Researcher: The target is a tautomerase from Halobaculum, possibly just one domain of it: MPHLRFDLSAAVDDGERASFAAWVAETYADVMETGTDHVGVIVTESDPRLGRADEGDSVALVNADIRVGRSVEQRHELARRLTAELGDRFSVPEKFVYVVFTEHAGVDFVLGGDPLDGWDSGEASGDGPAGPGAAGTE

The starting design is a 65-residue minibinder: SEREEDKREYRKLKVQLIRTIKRLIELLADPDINSPEVQEKIDEAVRYIKTITTRMTAILIRLAQ

The two are predicted to dock like this:
Amino acid sequence: MPHLRFDLSAAVDDGERASFAAWVAETYADVMETGTDHVGVIVTESDPRLGRADEGDSVALVNADIRVGRSVEQRHELARRLTAELGDRFSVPEKFVYVVFTEHAGVDFVLGGDPLDGWDSGEASGDGPAGPGAAGTE
Amino acid sequence: SEREEDKREYRKLKVQLIRTIKRLIELLADPDINSPEVQEKIDEAVRYIKTITTRMTAILIRLAQ
Repeated sequence: MPHLRFDLSAAVDDGERASFAAWVAETYADVMETGTDHVGVIVTESDPRLGRADEGDSVALVNADIRVGRSVEQRHELARRLTAELGDRFSVPEKFVYVVFTEHAGVDFVLGGDPLDGWDSGEASGDGPAGPGAAGTE
Repeated sequence: SEREEDKREYRKLKVQLIRTIKRLIELLADPDINSPEVQEKIDEAVRYIKTITTRMTAILIRLAQ
């Protein structure tokens, strides 16, 4: 269900973007114990800045919009894996990778015009919201 | 201007190139150089050097016109 957005000051060609995005989706699915079908990834070559970094330093700002219910351990493990891979692929120093998680209720994820909570994709479409569980995550 | 933007981008790429070359040198001196893990990191660094230098060359060609 997540959107993972990467703003990189490092150079990224189209093949590298596609390969990294695929790796991100698989890694998210592994850490969060879910599938890849609803993982959105965007990788943008831009001009991110970080207060501790000097001009010209490689910086990666990462926004992860995720569904509520992921543990602190899962979030931190994902952040560690993302940080290491950005260093390996794009030579971004670990101290200049900044990952922020924003948690949203499952009903706030809409794909294909339908909310992804169990309420809208569940068996009883007339019963109203029952709770989280849309798209089989969790 | 377009020329000044190209010059700025070239300087940024140069910094990234130097950093990647330093990383490659450290990997080549790693005691575990024969391990699959270090070899994979070497391959990634070499690939990224190609990405950076390809862009730097394109900029130099534009600036020479």

How does it sit?

Modeller: The structures are computed, and every effect on binding is a judgement from a predicted interface, not a measurement. Two binder helices lie across the target's loops and helices. On the first, Gln16, Arg19, Thr20 and Arg23 reach target Ser9, Pro93, Ser91 and Asp88, respectively. On the second, Tyr48 rests against target Ala11 and Phe90, and Arg55 forms a salt bridge with Glu45 on a target strand.

Researcher: Binder Arg23 forms a salt bridge with target Asp88. Does Arg23Tyr improve affinity?

Modeller: No, predicted affinity drops, and the candidate has no reliable placement. Tyrosine lacks the positive charge that probably suits this acidic spot.

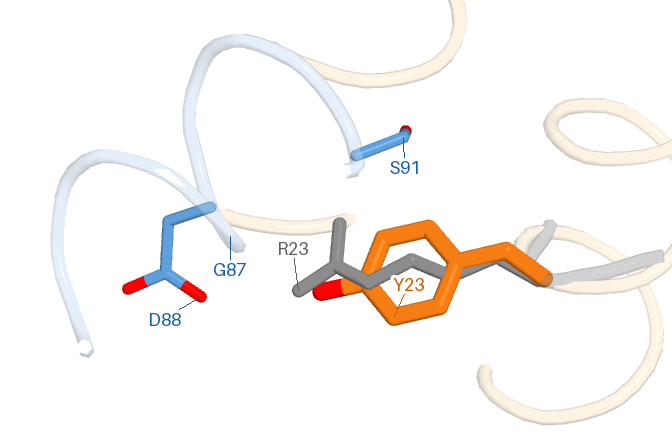
Arg23Tyr overlaid on the earlier pose near target Gly87, Asp88 and Ser91, with the old side chain gray, the new one orange and target residues blue. Only one of the repeated predictions is pictured each time, with dashes for its possible hydrogen bonds; the text follows the consensus of the predictions, so the two can differ.

Researcher: Binder Gln16 hydrogen-bonds to target Ser9's backbone, Glu44 grazes Asp88 and Arg89, and Tyr48 bonds to Ala11's backbone besides its packing. What does Gln16Met/Glu44Ser/Tyr48Met do to affinity?

Modeller: It lowers it in the prediction, leaving the pose uncertain. Methionines cannot reproduce those hydrogen bonds, though no single swap can be blamed.

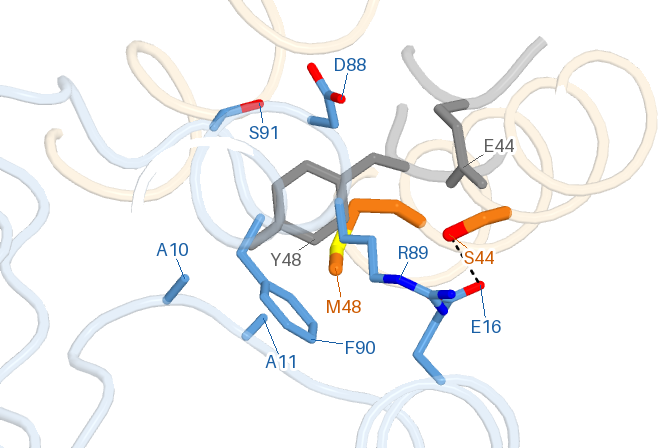
Tyr48Met and Glu44Ser near target Ala11, Asp88, Arg89 and Phe90.

Researcher: Binder Thr20 hydrogen-bonds to target Ser91. Can Thr20Leu out-bind the baseline?

Modeller: No, it is predicted to fall short, with no dependable pose. Leucine removes the hydroxyl and adds bulk, and either could hurt beside serine.

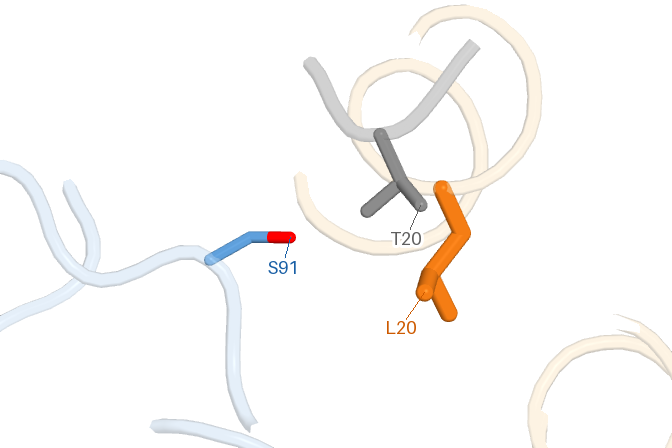
Thr20Leu beside target Ser91.

Researcher: Binder Lys41 lies against target Asp88. Is Lys41Phe an improvement?

Modeller: No, computed affinity drops and the docking becomes unclear. A flexible, positive side chain probably suits that carboxylate better than a nonpolar ring.

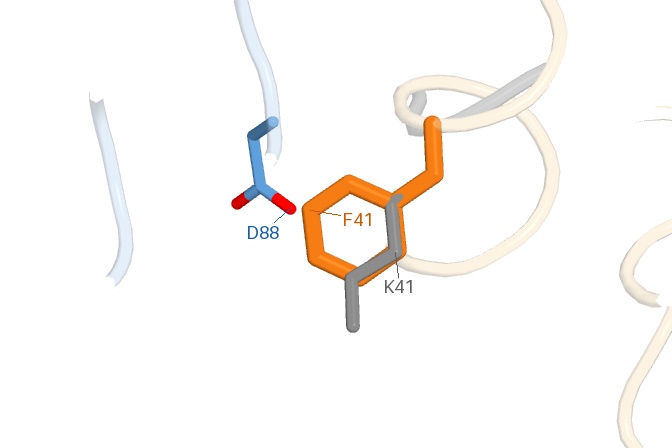
Lys41Phe overlaid on the earlier pose beside target Asp88.

Researcher: Binder Glu44 only brushes target Asp88 and Arg89. Tell me what Glu44Phe does.

Modeller: It raises predicted affinity greatly and becomes the baseline. The ring packs against target Arg89. Elsewhere, binder Lys12 settles on target Gly56, while Gln16 loses its bond to Ser9. The gain plausibly comes from laying a broad surface against arginine and removing a negative charge near Asp88.

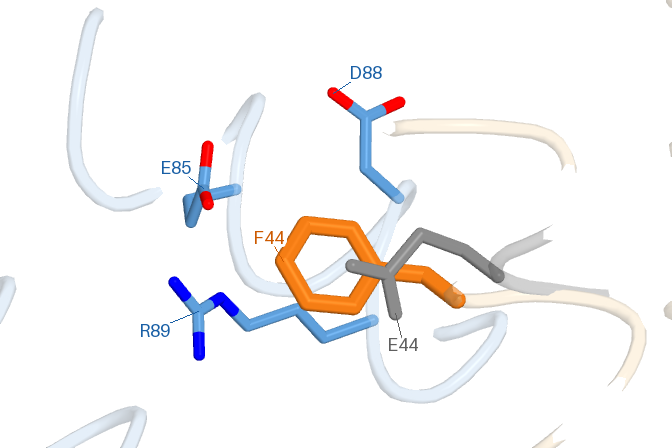
Glu44Phe near target Glu85, Asp88 and Arg89.

Researcher: Binder Arg47 has only glancing contact with target Glu16. Can Arg47Asn beat the baseline?

Modeller: No, it falls short in the prediction. Asparagine also just grazes Glu16, and binder Phe44 adds packing on target Glu16, Ser19 and Phe90. Those contacts don't explain the loss, but removing positive charge near Glu16 might.

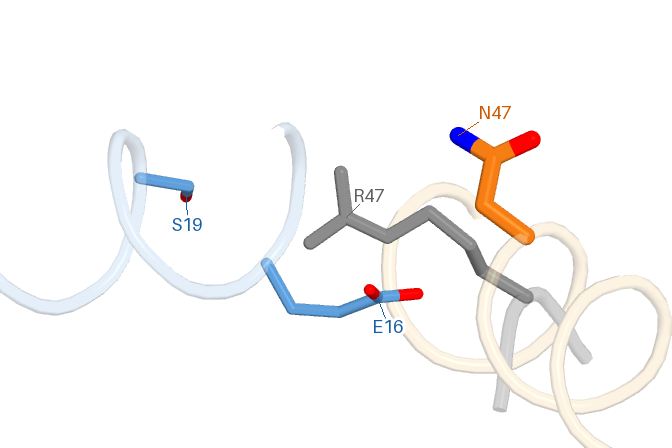
Arg47Asn near target Glu16 and Ser19.

Researcher: Binder Gln16 now touches target Ala10 and bonds to Ser58 and Ala11's backbone. Thr20 bonds to target Ser91, and Thr51 packs on target Asp13 and Glu16, bonding to the latter. Does Gln16Asn/Thr20Gly/Thr51Lys improve affinity?

Modeller: No, predicted affinity drops sharply, and no clear pose emerges. Both threonine hydroxyls go, and glycine can loosen a helix, but the effects are inseparable.

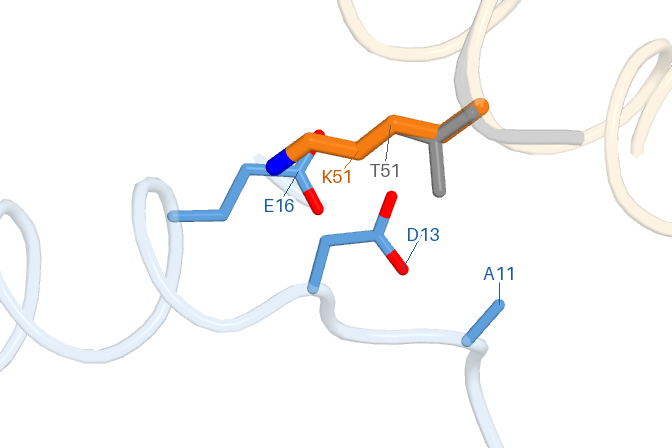
Thr51Lys overlaid on the earlier pose near target Ala11, Asp13 and Glu16.

Researcher: Binder Gln16 has those same contacts, Phe44 lies on target Arg89, and Tyr48 on Ala11 and Phe90. What does Gln16Asn/Phe44Arg/Tyr48Lys do?

Modeller: It lowers computed affinity greatly, with no trustworthy placement. Replacing both rings with positive side chains near target Arg89 may contribute, as may shortening Gln16.

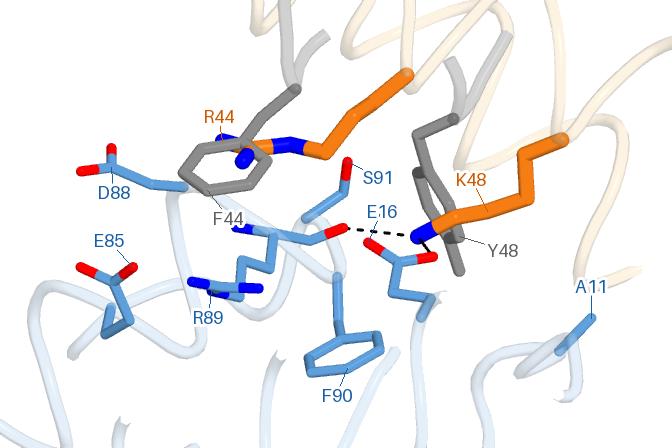
Tyr48Lys and Phe44Arg near target Ala11, Arg89 and Phe90.

Researcher: Binder Val15 makes no lasting target contact. Can Val15Lys out-bind the baseline?

Modeller: Yes, it is predicted to, and it carries forward. Lysine hydrogen-bonds to the backbone of target Glu55, packs on Gly56 and forms a salt bridge with Asp57. Its length and charge seem to recruit an acidic loop beyond valine's reach.

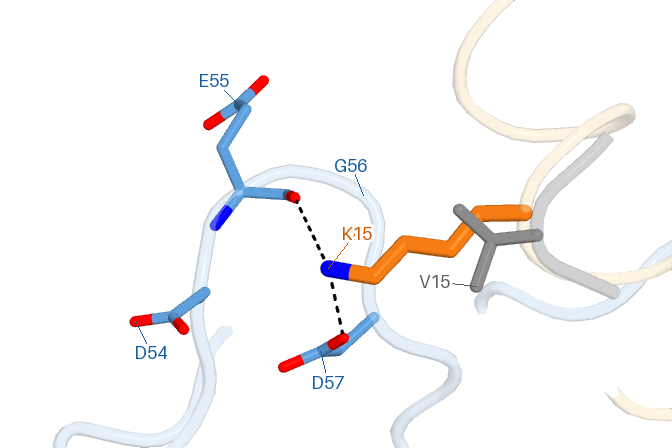
Val15Lys beside target Asp54, Glu55, Gly56 and Asp57.

Researcher: Binder Gln16 hydrogen-bonds to target Ser58. Does Gln16Asn alone improve affinity?

Modeller: No, expected affinity drops steeply and the pose is unresolved. Asparagine keeps the amide but is one carbon shorter, which may make Ser58 harder to reach in this baseline.

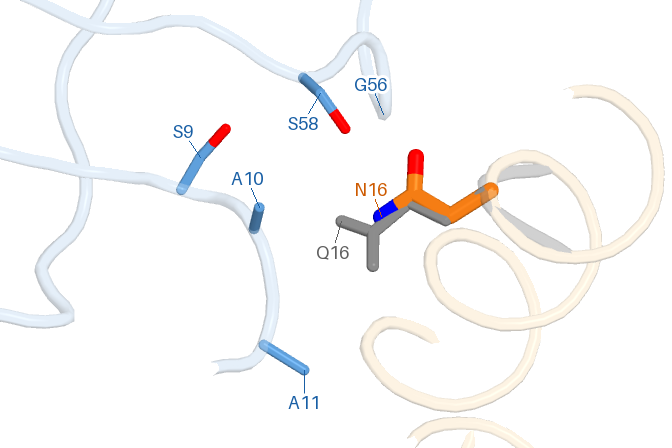
Gln16Asn overlaid on the earlier pose near target Ser9, Ala10, Ala11 and Ser58.

Researcher: Binder Glu2 has no persistent target contact. What does Glu2Gln do?

Modeller: It leaves predicted affinity about unchanged, so the baseline stays. Glutamine also stays off the target, which probably explains the tie, although binder Lys15 and Thr51 lose hydrogen bonds to target Glu55 and Asp13, respectively.

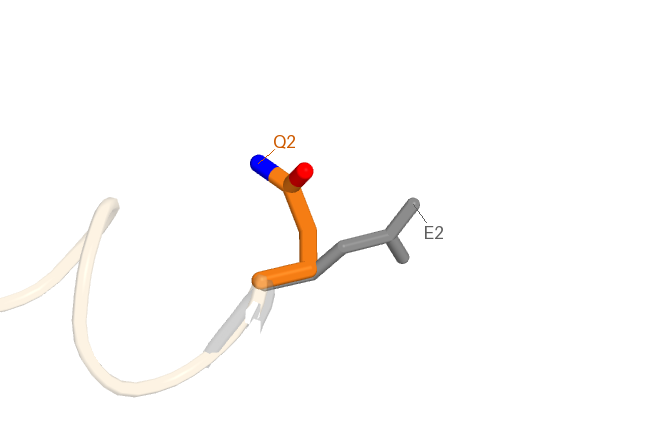
Glu2Gln, with no target residue close enough to draw.

Researcher: Binder Arg19 bonds to target Ser91's backbone and packs on Ser91 and Pro93. Phe44 covers target Asp88 and Arg89, and Tyr48 still meets Ala11 and Phe90. Can Arg19Leu/Phe44Val/Tyr48Glu beat the baseline?

Modeller: No, it falls far short in the prediction and finds no convincing pose. Losing both rings and adding negative charge to an acidic interface are plausible causes, though neither is isolated.

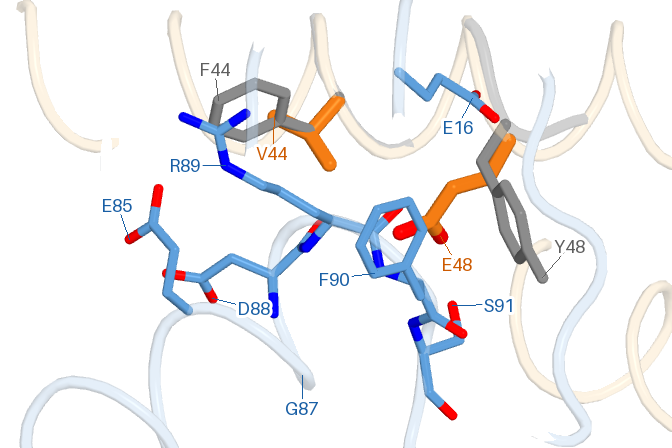
Tyr48Glu and Phe44Val overlaid on the earlier pose near target Asp88, Arg89 and Phe90.

Researcher: With binder Arg19 against target Ser91 and Pro93, does Arg19Met improve affinity?

Modeller: No, predicted affinity is roughly steady, and arginine stays. Methionine keeps the packing without the hydrogen bond, while binder Arg23 gains packing and a backbone bond at target Asp88. Position 19 seems to need surface more than charge.

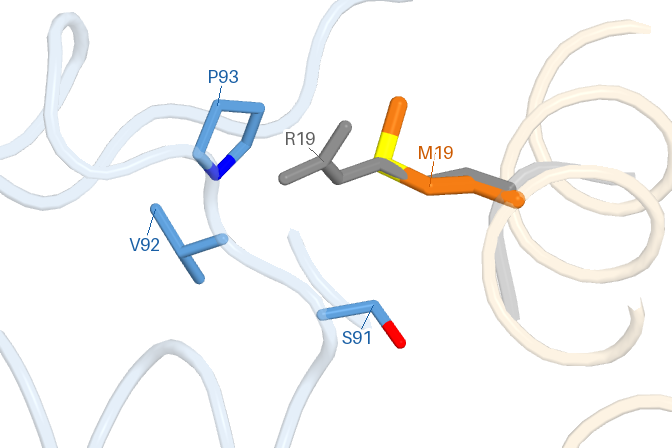
Arg19Met beside target Ser91, Val92 and Pro93.

Researcher: Binder Leu13 skims target Ala11, Lys15 holds the Glu55 to Asp57 loop, and Tyr48 contacts Ala11 and Phe90. What does Leu13Tyr/Lys15Arg/Tyr48Asn do?

Modeller: It lowers predicted affinity greatly. Tyr13 packs on target Ala11 and bonds to Glu45, Arg15 keeps the Asp57 salt bridge but not the Glu55 bond, and Asn48 bonds to Arg89's backbone instead. Binder Arg47 gains a salt bridge with target Glu16, while binder Gln16 loses Ser58. The additions may not repay the lost Tyr48 contacts, but the swaps are confounded.

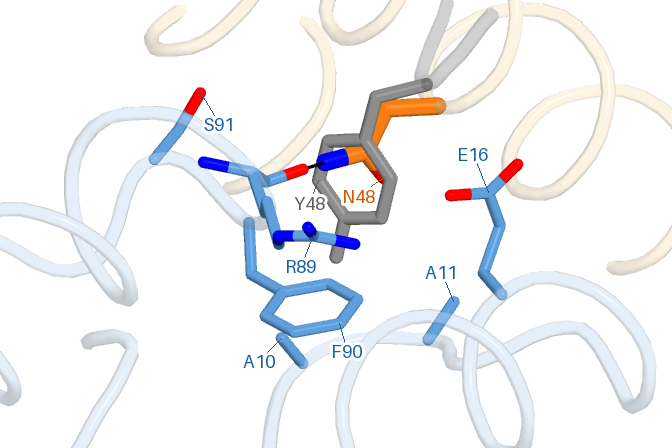
Tyr48Asn near target Ala11, Arg89, Phe90 and Ser91.

Researcher: Binder Gln16 bonds to target Ser58, Arg19 lies on Ser91 and Pro93, and Lys50 makes no regular contact. Can Gln16Asn/Arg19Tyr/Lys50Thr out-bind the baseline?

Modeller: Yes, the prediction favors it, and all three swaps carry forward. Asn16 keeps the Ser58 bond, Tyr19 packs on Ser91 and Pro93, and Thr50 stays clear. Binder Arg47 pairs with target Glu16, Tyr48 adds Ser91, and Thr51 shifts from target Glu16 toward Asp13.

Researcher: Yet Gln16Asn alone was predicted to hurt badly.

Modeller: So its effect depends on context. A ring against proline may seat the helix so that the shorter amide reaches, but no swap can claim the gain individually.

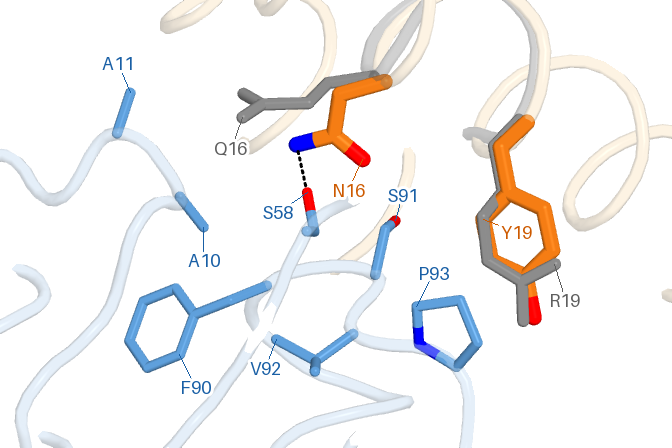
Gln16Asn and Arg19Tyr near target Ser58, Ser91 and Pro93.

Researcher: Binder Phe44 rests on target Asp88 and Arg89. Does Phe44Tyr improve affinity?

Modeller: No, computed affinity is about steady, so phenylalanine remains. Tyrosine preserves the packing and adds a hydrogen bond to Arg89, suggesting that the ring supplies most of the benefit.

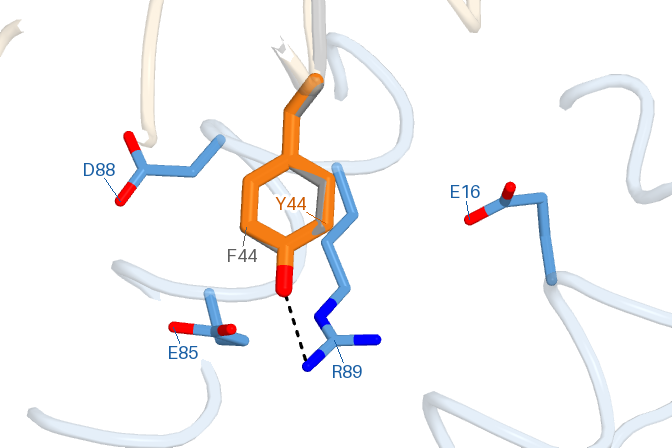
Phe44Tyr near target Glu85, Asp88 and Arg89.

Researcher: Binder Lys12 leans on target Gly56. What does Lys12Phe do?

Modeller: It lowers predicted affinity sharply, with no settled pose. The surrounding acidic loop probably prefers a flexible, positive side chain to a bulky ring.

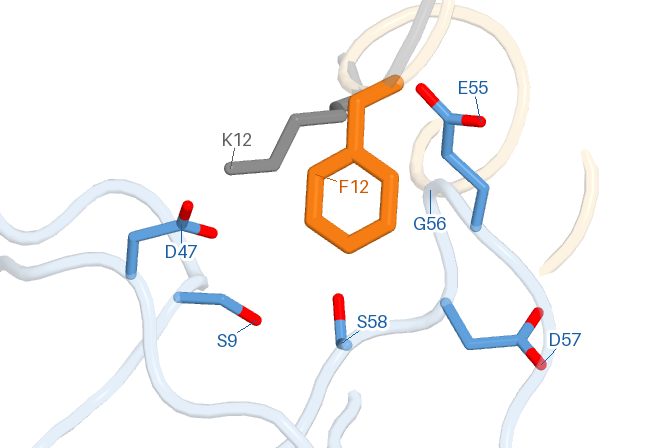
Lys12Phe overlaid on the earlier pose near target Glu55, Gly56 and Asp57.

Researcher: Binder Asn16 bonds to target Ser58, Thr20 to Ser91, and Tyr48 to Ala11's backbone while packing on Ala11, Phe90 and Ser91. Can Asn16Glu/Thr20Ser/Tyr48Gln beat the baseline?

Modeller: No, it is predicted to fall far short, and its placement is unreliable. Serine retains a hydroxyl, so the missing ring or the new negative charge near target Asp57 may matter more, though that is untested.

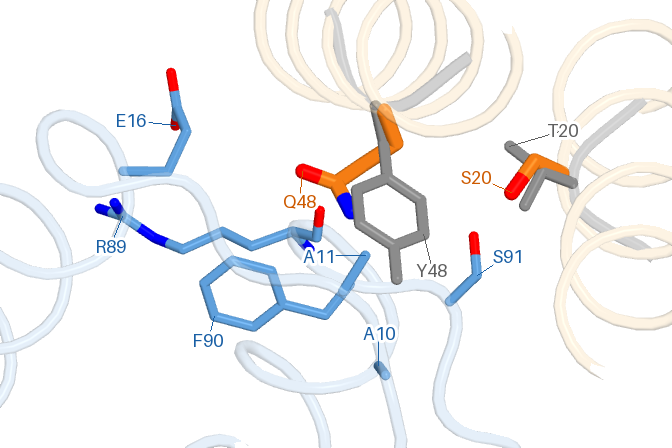
Tyr48Gln and Thr20Ser overlaid on the earlier pose near target Ala11, Phe90 and Ser91.

Researcher: Which design comes out best overall?

Modeller: The one carrying Val15Lys/Gln16Asn/Arg19Tyr/Glu44Phe/Lys50Thr, with a confidently modelled interface and far better predicted binding than the start: SEREEDKREYRKLKKNLIYTIKRLIELLADPDINSPEVQEKIDFAVRYITTITTRMTAILIRLAQ

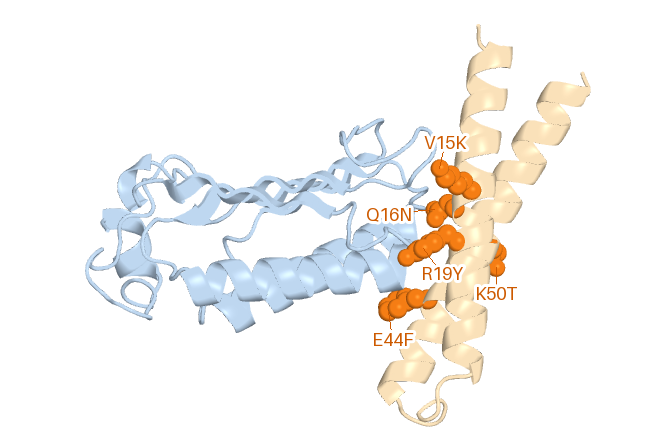
The final complex, with the target pale blue, the binder pale orange and side chains that differ from the start as orange spheres.

Researcher: What does this target want from a binder?

Modeller: The predictions favor positive side chains facing its acidic patches: binder Lys12 and Lys15 at the loop around target Asp57, Arg23 and Lys41 by Asp88, and Arg47 by target Glu16. Binder Arg55 also pairs with target Asp13 and Glu45, though it is never varied.

They favor an aromatic ring at binder position 44 against target Arg89, and a sizeable packing surface at 19 against Pro93. Binder Tyr48 looks worth keeping on target Ala11 and Phe90, since every candidate replacing it fares worse, although always with other swaps. Binder Thr20 suits target Ser91, and an amide at binder 16 suits Ser58, with the preferred length depending on context.

They disfavor rings at binder positions 12, 23 and 41, leucine at 20, asparagine at 47 and glutamate at 44.